Scientist: What is the target?

Colleague: It is the flagellar protein FliJ from Photobacterium, or possibly one domain of it.

Scientist: And the site?

Colleague: A mostly helical surface with nonpolar side chains in the middle and charged ones toward the ends. The structures and outcomes we discuss all come from computation, and none from measurement.

Scientist: The target sequence is: MMKGRLKAVSQLQQIAEQQRDRHGQHFARQQDQVGFFAQQLQALAGLKSGCQQEGSAGLNALALQNTTQVNSMLSRLISHQQHEMALMHAESQRTKKALEQSQVKVKGLETVMERWQAKQRYEQAKKEQKFIEDLINARCKLKKI

The starting design, a 76-residue minibinder, is: QRSFSRIFTFQILLAALLIQLLNMAFPLAPRAKDDGDGEEIKKQIAFIFKIALKLMEIMERMMEKEEKEEKEEEKE

Modelled complex:
């Protein structure tokens, strides 16, 4: 009887779906964090651009020195955050691969489940047809006397 | 642990920049007079404070983001 096999596949499908959902939630959080780094970099780039405009307007040595020092330190902050964002993006690509692999597994188990459910329905219909044929044959034999 | 190291490194760099901004502004305060040279000094002080305020805003948003992530991890 295939009933025990269908129950086992259904349990495996539930586990696979839970793993897929966990990878999906993890990927979503990583994408949110990448977006946050992008917002920080945009703000820092805006500060650097504004600092350069202020320095261009001032021609004295004090303004130039201050602008150069601030630009240098902003570049260090930008470089640090760019590096952290690149690391997070690389990690998110690995999570995306794990998610894709788990989706393939879920789909494969769905296909097996559908195939075995169809076979179970076919075997049940075949048993019901035979039962009816046996009843008809018994009735026909009784009438022949 | 990775999150702690990332926060610590960025906070150190940000603190260093804030301290540098203060070191740039502190010697200018006695020279900020109401004459022609003093007006330029006032503009430089205002510029330095504007940058410092924006950097503190960035730090505040980062701290809020990390706190939200920690709270969500505790629910899981």
């Amino acid at each position: 009887m295939m009933k025990g096999r269908l129950k086992a596949v259904s349990q495996l499908q539930q586990i696979a779906e839970q793993q897929r959902d966990r990878h999906g939630q993890h990927f979503a959080r990583q994408q949110d964090q990448v977006g946050f780094f992008a917002q920080q970099l945009q703000a820092l780039a805006g500060l650097k651009s504004g600092c350069q405009q202020e320095g261009s307007a001032g021609l004295n040595a004090l303004a130039l020195q201050n602008t150069t020092q601030v630009n240098s330190m902003l570049s260090r902050l930008i470089s640090h955050q760019q590096h952290e964002m690149a690391l997070m993006h690389a990690e998110s690509q690995r999570t995306k691969k794990a998610l894709e692999q788990s989706q393939v597994k879920v789909k494969g188990l769905e296909t097996v489940m559908e195939r075995w459910q169809a076979k179970q329905r076919y075997e049940q219909a075949k048993k019901e047809q035979k039962f009816i044929e046996d009843l008809i044959n018994a009735r026909c034999k009784l009438k022949k006397i | 642990q990775r999150s702690f190291s990332r926060i610590f490194t960025f906070q150190i760099l940000l603190a260093a920049l804030l301290i540098q901004l203060l070191n740039m502004a502190f010697p200018l305060a006695p020279r900020a007079k109401d004459d022609g040279d003093g007006e330029e000094i006032k503009k430089q002080i205002a510029f330095i404070f504007k940058i410092a305020l924006k950097l503190m805003e960035i730090m505040e948003r980062m701290m809020e983001k990390e706190e939200k992530e920690e709270k969500e991890e505790e629910k899981e």

Each variant is compared with the reference, the best design so far. What does I58A do to the binder?

Colleague: Ile58, on the binder's second helix, rests against the target's Ala43 and Leu44. The variant is far inferior by the score. It has no reliable pose, but alanine probably leaves a gap between nonpolar surfaces.

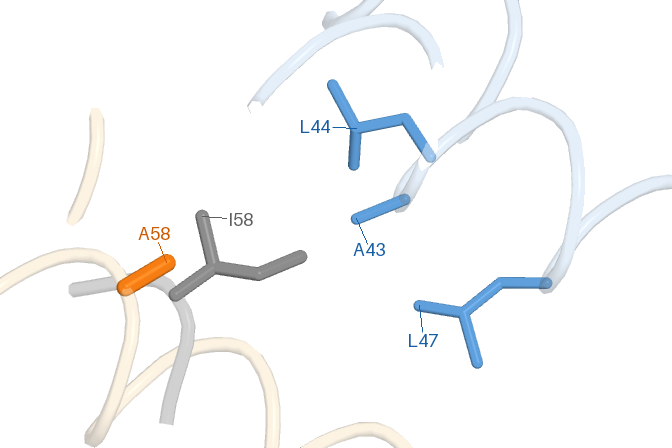
Binder mutation I58A by target Ala43, Leu44 and Leu47, with the old side chain gray, the new one orange and target residues blue. These views use one predicted model apiece and draw its polar contacts as dashes; some don't hold up in repeat predictions, and the text doesn't count them.

Scientist: What about F47Y, on the same helix?

Colleague: Phe47 lies against target Cys51 and Glu54. By the score, tyrosine is inferior. Its placement is uncertain, though the added hydroxyl may lack room or a hydrogen-bond partner.

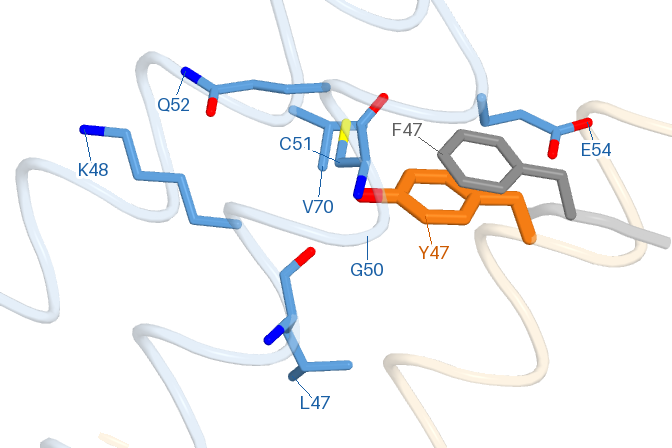
F47Y with target Leu47, Cys51, Glu54 and Val70.

Scientist: And A16I with Q44Y?

Colleague: Ala16, on the first helix, has no lasting target contact. Gln44, on the second, touches target Ala63 and hydrogen-bonds to Asn66. The pair is far inferior by the score, with no dependable pose. Tyrosine may break that bond, but either mutation could be responsible.

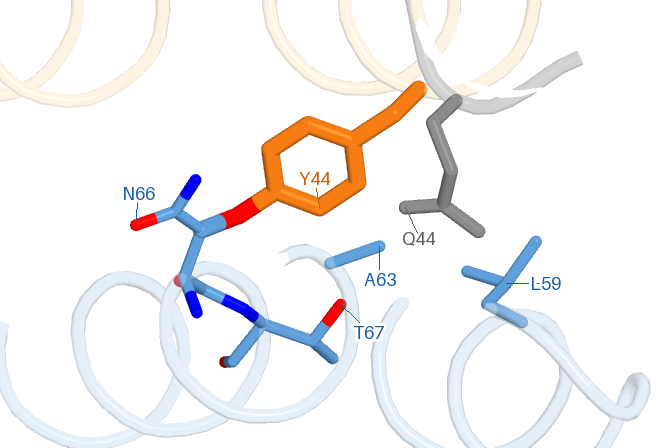
Q44Y near target Ala63, Asn66 and Thr67.

Scientist: How do L17F and K65P fare together?

Colleague: Leu17, on the first helix, meets target Met73. Lys65, on the second, forms a salt bridge with target Asp32 and leans on Phe36. This variant is inferior by the score, and its pose is unresolved. Proline disrupts helices and the ring may fit poorly, but the effects cannot be separated.

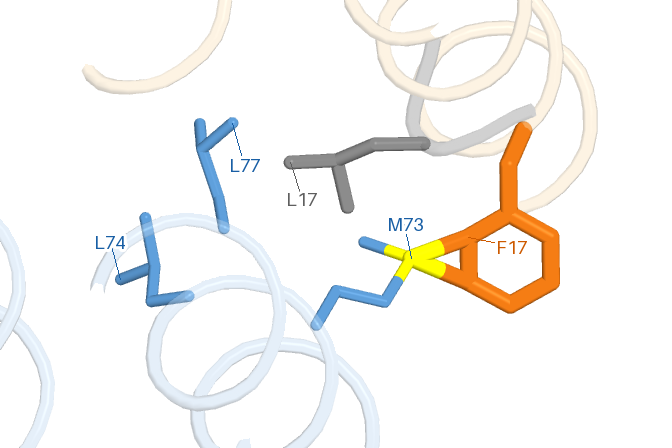
L17F beside target Met73, Leu74 and Leu77.

Scientist: What happens with L17Y and Q44N?

Colleague: These replace the leucine on target Met73 and the glutamine bonded to target Asn66. The result is far inferior by the score. No convincing complex emerges, so I can only suggest that tyrosine is too bulky, asparagine too short, or both.

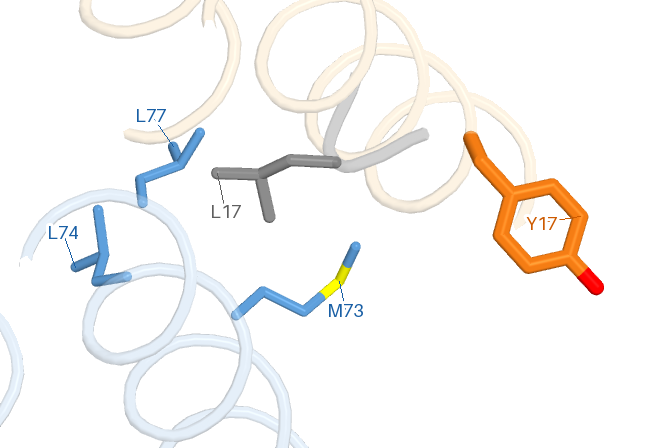
L17Y beside target Met73, Leu74 and Leu77.

Scientist: And L17M alone?

Colleague: Again the leucine against target Met73 is replaced. By the score, this variant is far superior, and it becomes the reference. Met17 reaches target Leu74 and Leu77 as well as Met73, while binder Gln44 gains target Leu62 and binder Phe47 gains target Val70. A flexible, unbranched side chain may let both helices settle more comfortably.

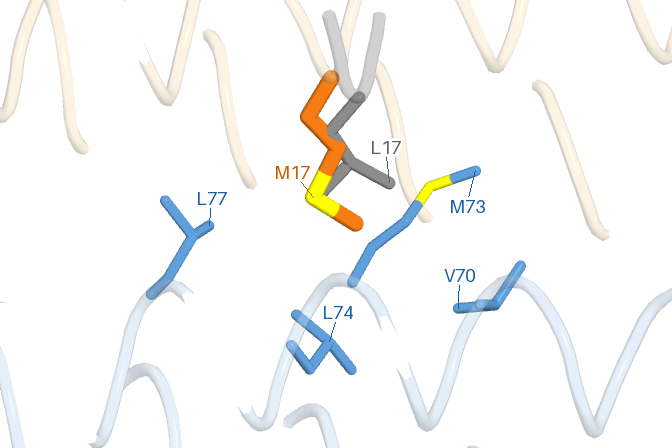
L17M among target Val70, Met73, Leu74 and Leu77.

Scientist: What about M62I with K65I?

Colleague: In the new reference, both second-helix residues rest on target Phe36. The variant is about level by the score and is not kept. Both isoleucines still touch Phe36, suggesting that the ring accepts different aliphatic partners.

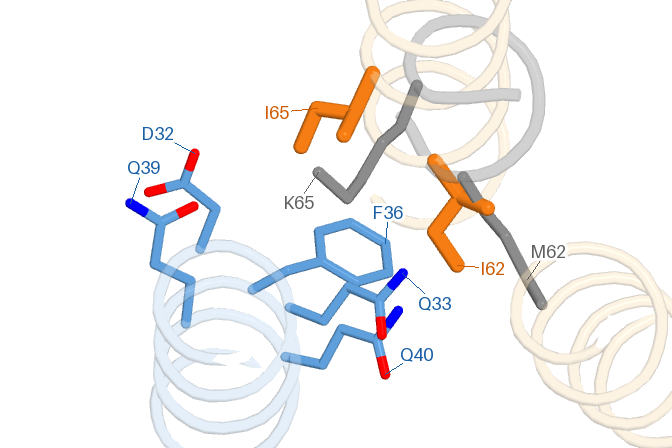
M62I and K65I near target Asp32, Gln33 and Phe36.

Scientist: How does I58V compare?

Colleague: It shortens the isoleucine on target Ala43 and Leu44 by one carbon. Valine is far inferior by the score. Without a trustworthy pose, my inference is that it cannot reach far enough.

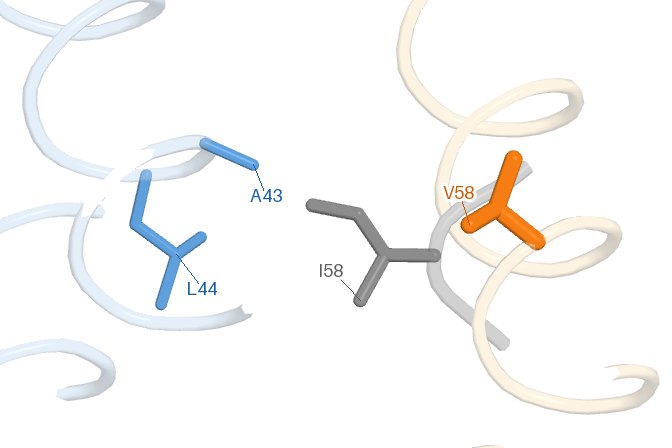
I58V opposite target Ala43 and Leu44.

Scientist: And F47L with I58L?

Colleague: Phe47 now covers target Cys51, Glu54, Thr67 and Val70, and Ile58 still meets target Ala43 and Leu44. Together the leucines are far inferior by the score, with no settled pose. Losing the broad ring could be costly, though this pair alone cannot show that.

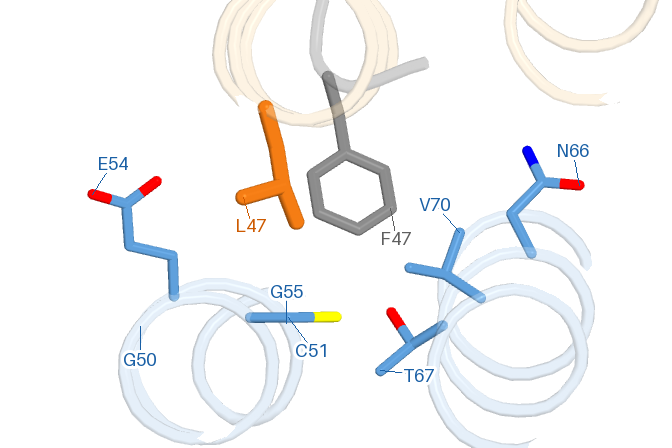
F47L near target Cys51, Glu54, Thr67 and Val70.

Scientist: What does I58W do?

Colleague: It puts a large ring system where isoleucine meets target Ala43 and Leu44. This one is far inferior by the score. The pose is uncertain, but tryptophan probably overfills a space that smaller residues underfill.

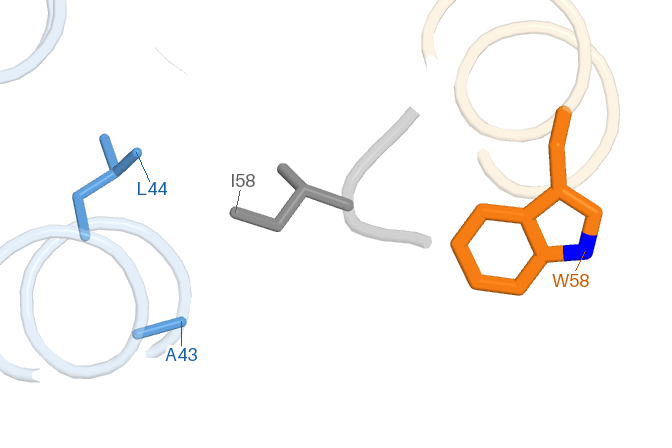
I58W opposite target Ala43 and Leu44.

Scientist: How about R2K and Q20E, both on the first helix?

Colleague: Arg2 has no persistent target contact in this reference, and Gln20 touches target Met73. The pair is superior by the score, so both mutations carry forward. Glu20 keeps Met73 and adds a salt bridge to target Arg76, while Lys2 finds no stable partner. Nearby contacts shift too, with binder Arg6 gaining target Met88 and binder Thr9 losing target His80. The charge pairing is a plausible cause, but neither mutation is tested alone.

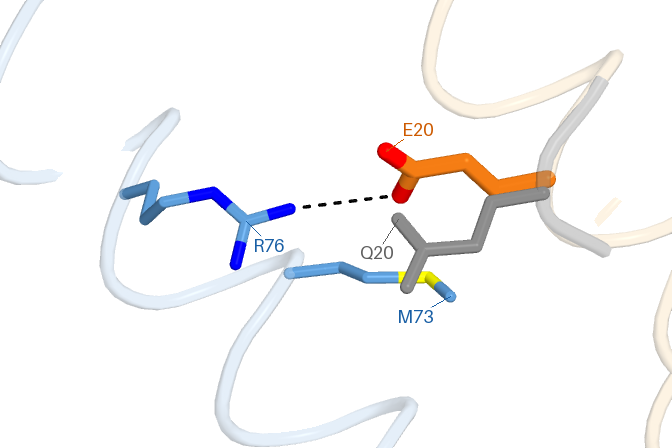
Q20E with target Met73 and Arg76.

Scientist: And R6V with M24Y?

Colleague: Both are on the first helix. Arg6 forms salt bridges with target Glu84 and Glu91 and touches Phe37 and Met88. Met24 spans target Asn66, Gln69, Val70 and Met73. By the score the variant is far inferior, and it has no credible pose. Valine cannot pair with the glutamates, and tyrosine may crowd its neighbors. Either could explain it.

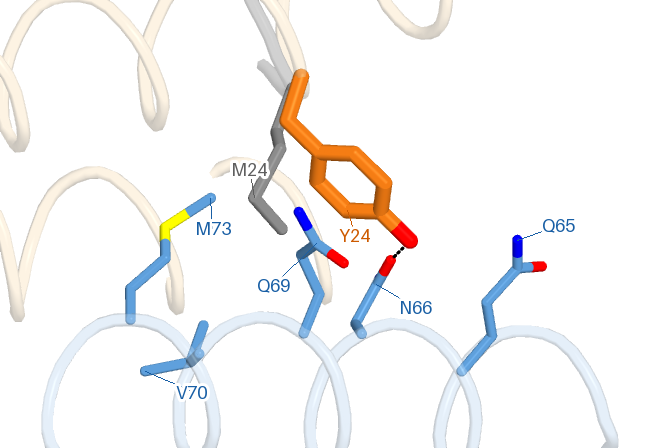
M24Y near target Asn66, Gln69, Val70 and Met73.

Scientist: What about M24L by itself?

Colleague: It replaces that same methionine, lying between target Asn66 and Met73. The two designs are comparable by the score, so the reference stays. Leu24 only grazes target Asn66, Gln69 and Val70, but binder Leu21 now presses on target Met73, perhaps compensating.

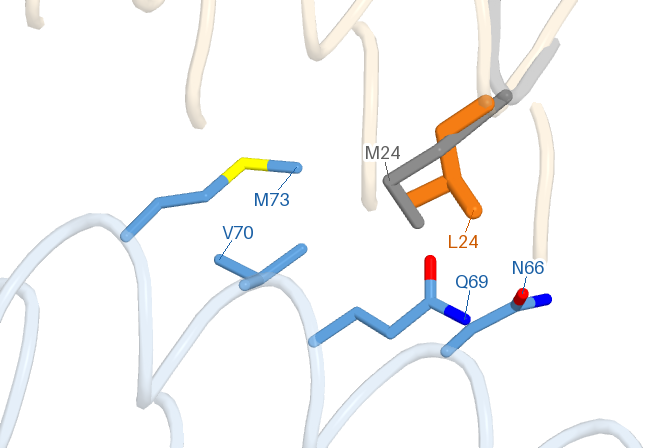
M24L near target Asn66, Gln69, Val70 and Met73.

Scientist: What does S3I do?

Colleague: Ser3, near the start of the first helix, makes no consistent target contact. Isoleucine is superior by the score and joins the reference. It lies against target Gln33 and Phe37, probably covering nonpolar surface that serine cannot. Binder Ile7 and Phe10 give up Phe37, while binder Lys2 gains a salt bridge to target Glu91 and binder Glu69 a backbone hydrogen bond to target Arg29.

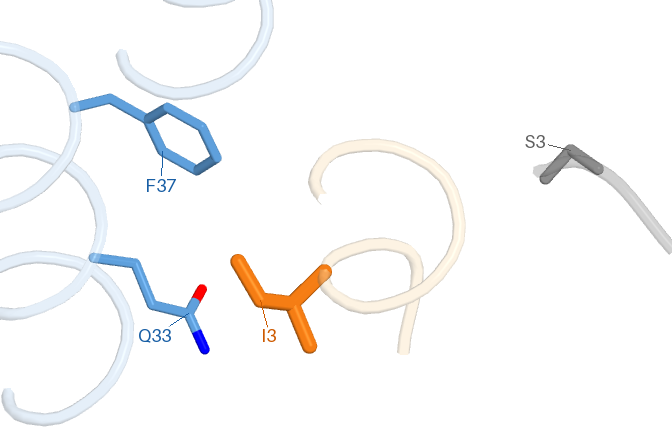
S3I with target Gln33 and Phe37.

Scientist: And I58L on its own?

Colleague: Ile58 still sits on target Ala43 and Leu44. Leucine is about equal by the score and is not adopted. It keeps only Leu44, and binder Arg61 loses its hydrogen bond to target Gln40. Matching isoleucine's size seems to be enough. That casts suspicion on F47L in the earlier pair, although the reference has changed since.

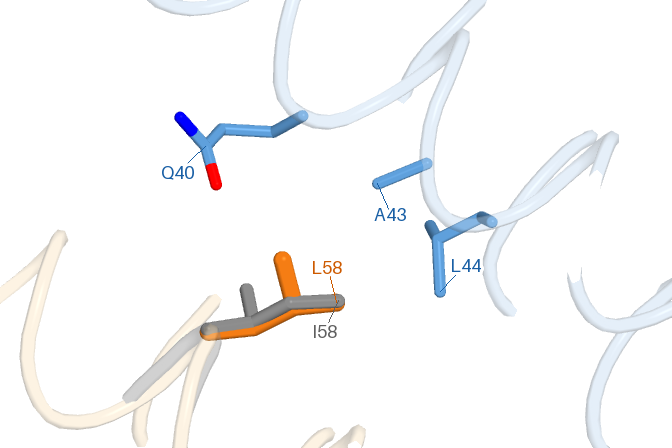
I58L near target Gln40, Ala43 and Leu44.

Scientist: What happens with M17G?

Colleague: It removes the side chain that now touches target Met73 and Leu74. By the score there is little change, and Met17 stays. Glycine just brushes target Met73, which binder Leu21 and Leu55 now contact, while binder Phe10 and Leu13 lose target Leu77. The contacts do not fully explain this tolerance. Perhaps the earlier gain came partly from relieving leucine's awkward fit, or the later mutations make methionine dispensable.

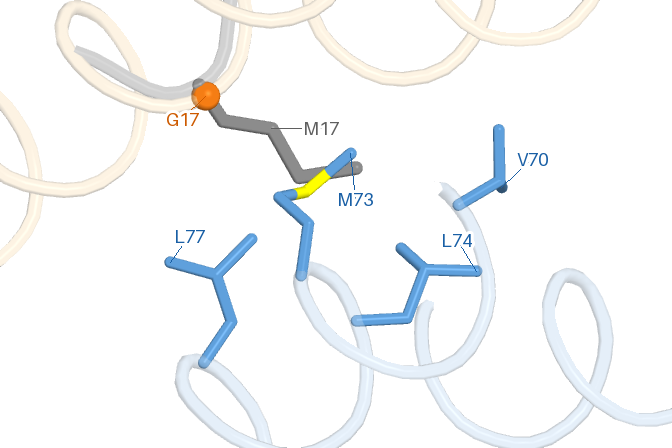
M17G near target Val70, Met73, Leu74 and Leu77.

Scientist: And L21Q?

Colleague: Leu21, on the first helix, makes only glancing contact with target Val70 and Met73. Glutamine is far inferior by the score, leaving no reliable pose. Such light contact does not explain the drop. A polar amide may be unwelcome in these nonpolar surroundings, or may disturb the binder's own fold.

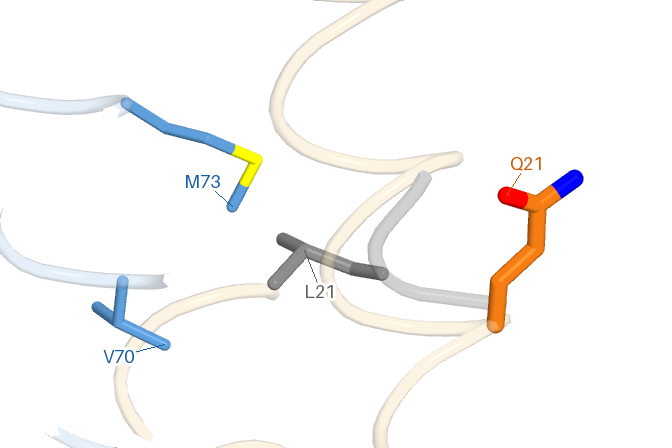
L21Q near target Val70 and Met73.

Scientist: How does M62L fare?

Colleague: Met62 lies across target Phe36 and Phe37. The variant is roughly even by the score, and the reference stands. Leu62 keeps Phe36 while binder Phe10 picks up Phe37, so the rings apparently stay covered. Binder Glu69 loses its backbone hydrogen bond to target Arg29, and binder Glu73 its salt bridge there.

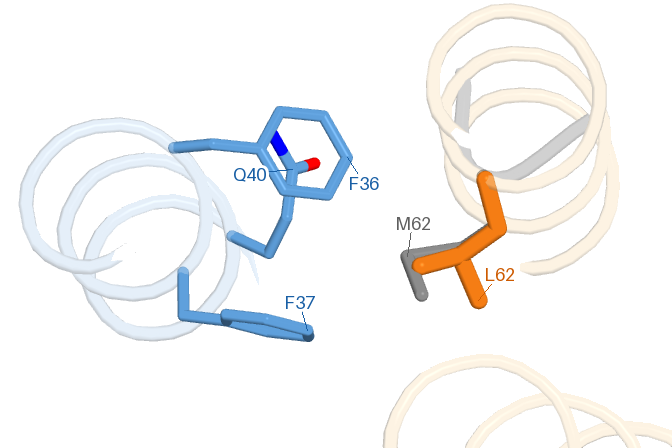
M62L near target Phe36, Phe37 and Gln40.

Scientist: What about E73V?

Colleague: Glu73, late in the second helix, pairs with target Arg29. Valine leaves things essentially unchanged by the score and is not retained. It has no regular target contact, and binder Glu69 also lets go of Arg29. These peripheral charge pairs are probably exposed to water and contribute little.

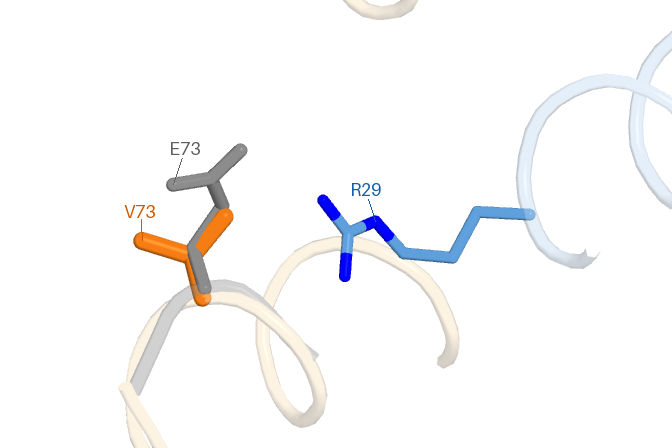
E73V near target Arg29.

Scientist: Which design is best overall?

Colleague: The one carrying R2K, S3I, L17M and Q20E. It is far superior to the start by the score, and its interface is predicted with confidence. Its sequence is: QKIFSRIFTFQILLAAMLIELLNMAFPLAPRAKDDGDGEEIKKQIAFIFKIALKLMEIMERMMEKEEKEEKEEEKE

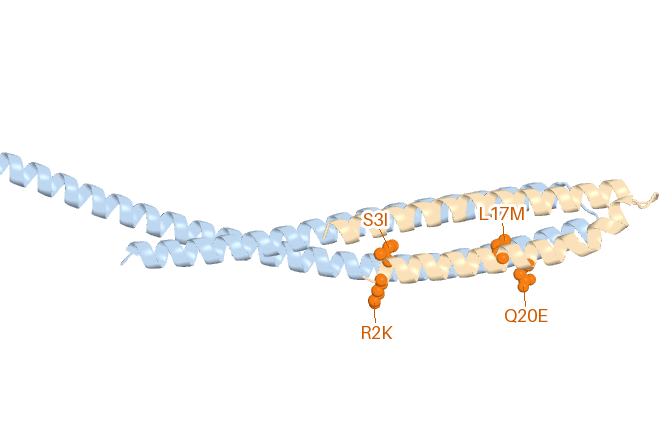
The final complex, with the target pale blue, the binder pale orange and side chains that differ from the start as orange spheres.

Scientist: So what does this target want from a binder?

Colleague: The predictions favor two helices laying well-sized nonpolar side chains along the site. Binder position 58 needs isoleucine or leucine against target Leu44, position 47 favors phenylalanine near target Cys51 and Val70, and position 21 favors leucine. Isoleucine at 3 usefully covers target Phe37. Methionine at 17, by target Met73, gives the largest predicted gain, although glycine is later tolerated. Positions 24 and 62 accept leucine as well as methionine.

Among polar binder residues, the predictions support keeping Arg6 by target Glu84 and Glu91, Gln44 by target Asn66, and Glu20 with Lys2, though all that evidence comes from paired mutations. Glu20's bridge to target Arg76 is also not a steady feature of the final model, and the charge pairs from Glu69 and Glu73 to target Arg29 look optional.

The predictions argue against shrinking or greatly enlarging position 58, adding a hydroxyl at 47 and putting glutamine at 21. Less certainly, they disfavor aromatic rings at 17, 24 and 44, and proline within the second helix.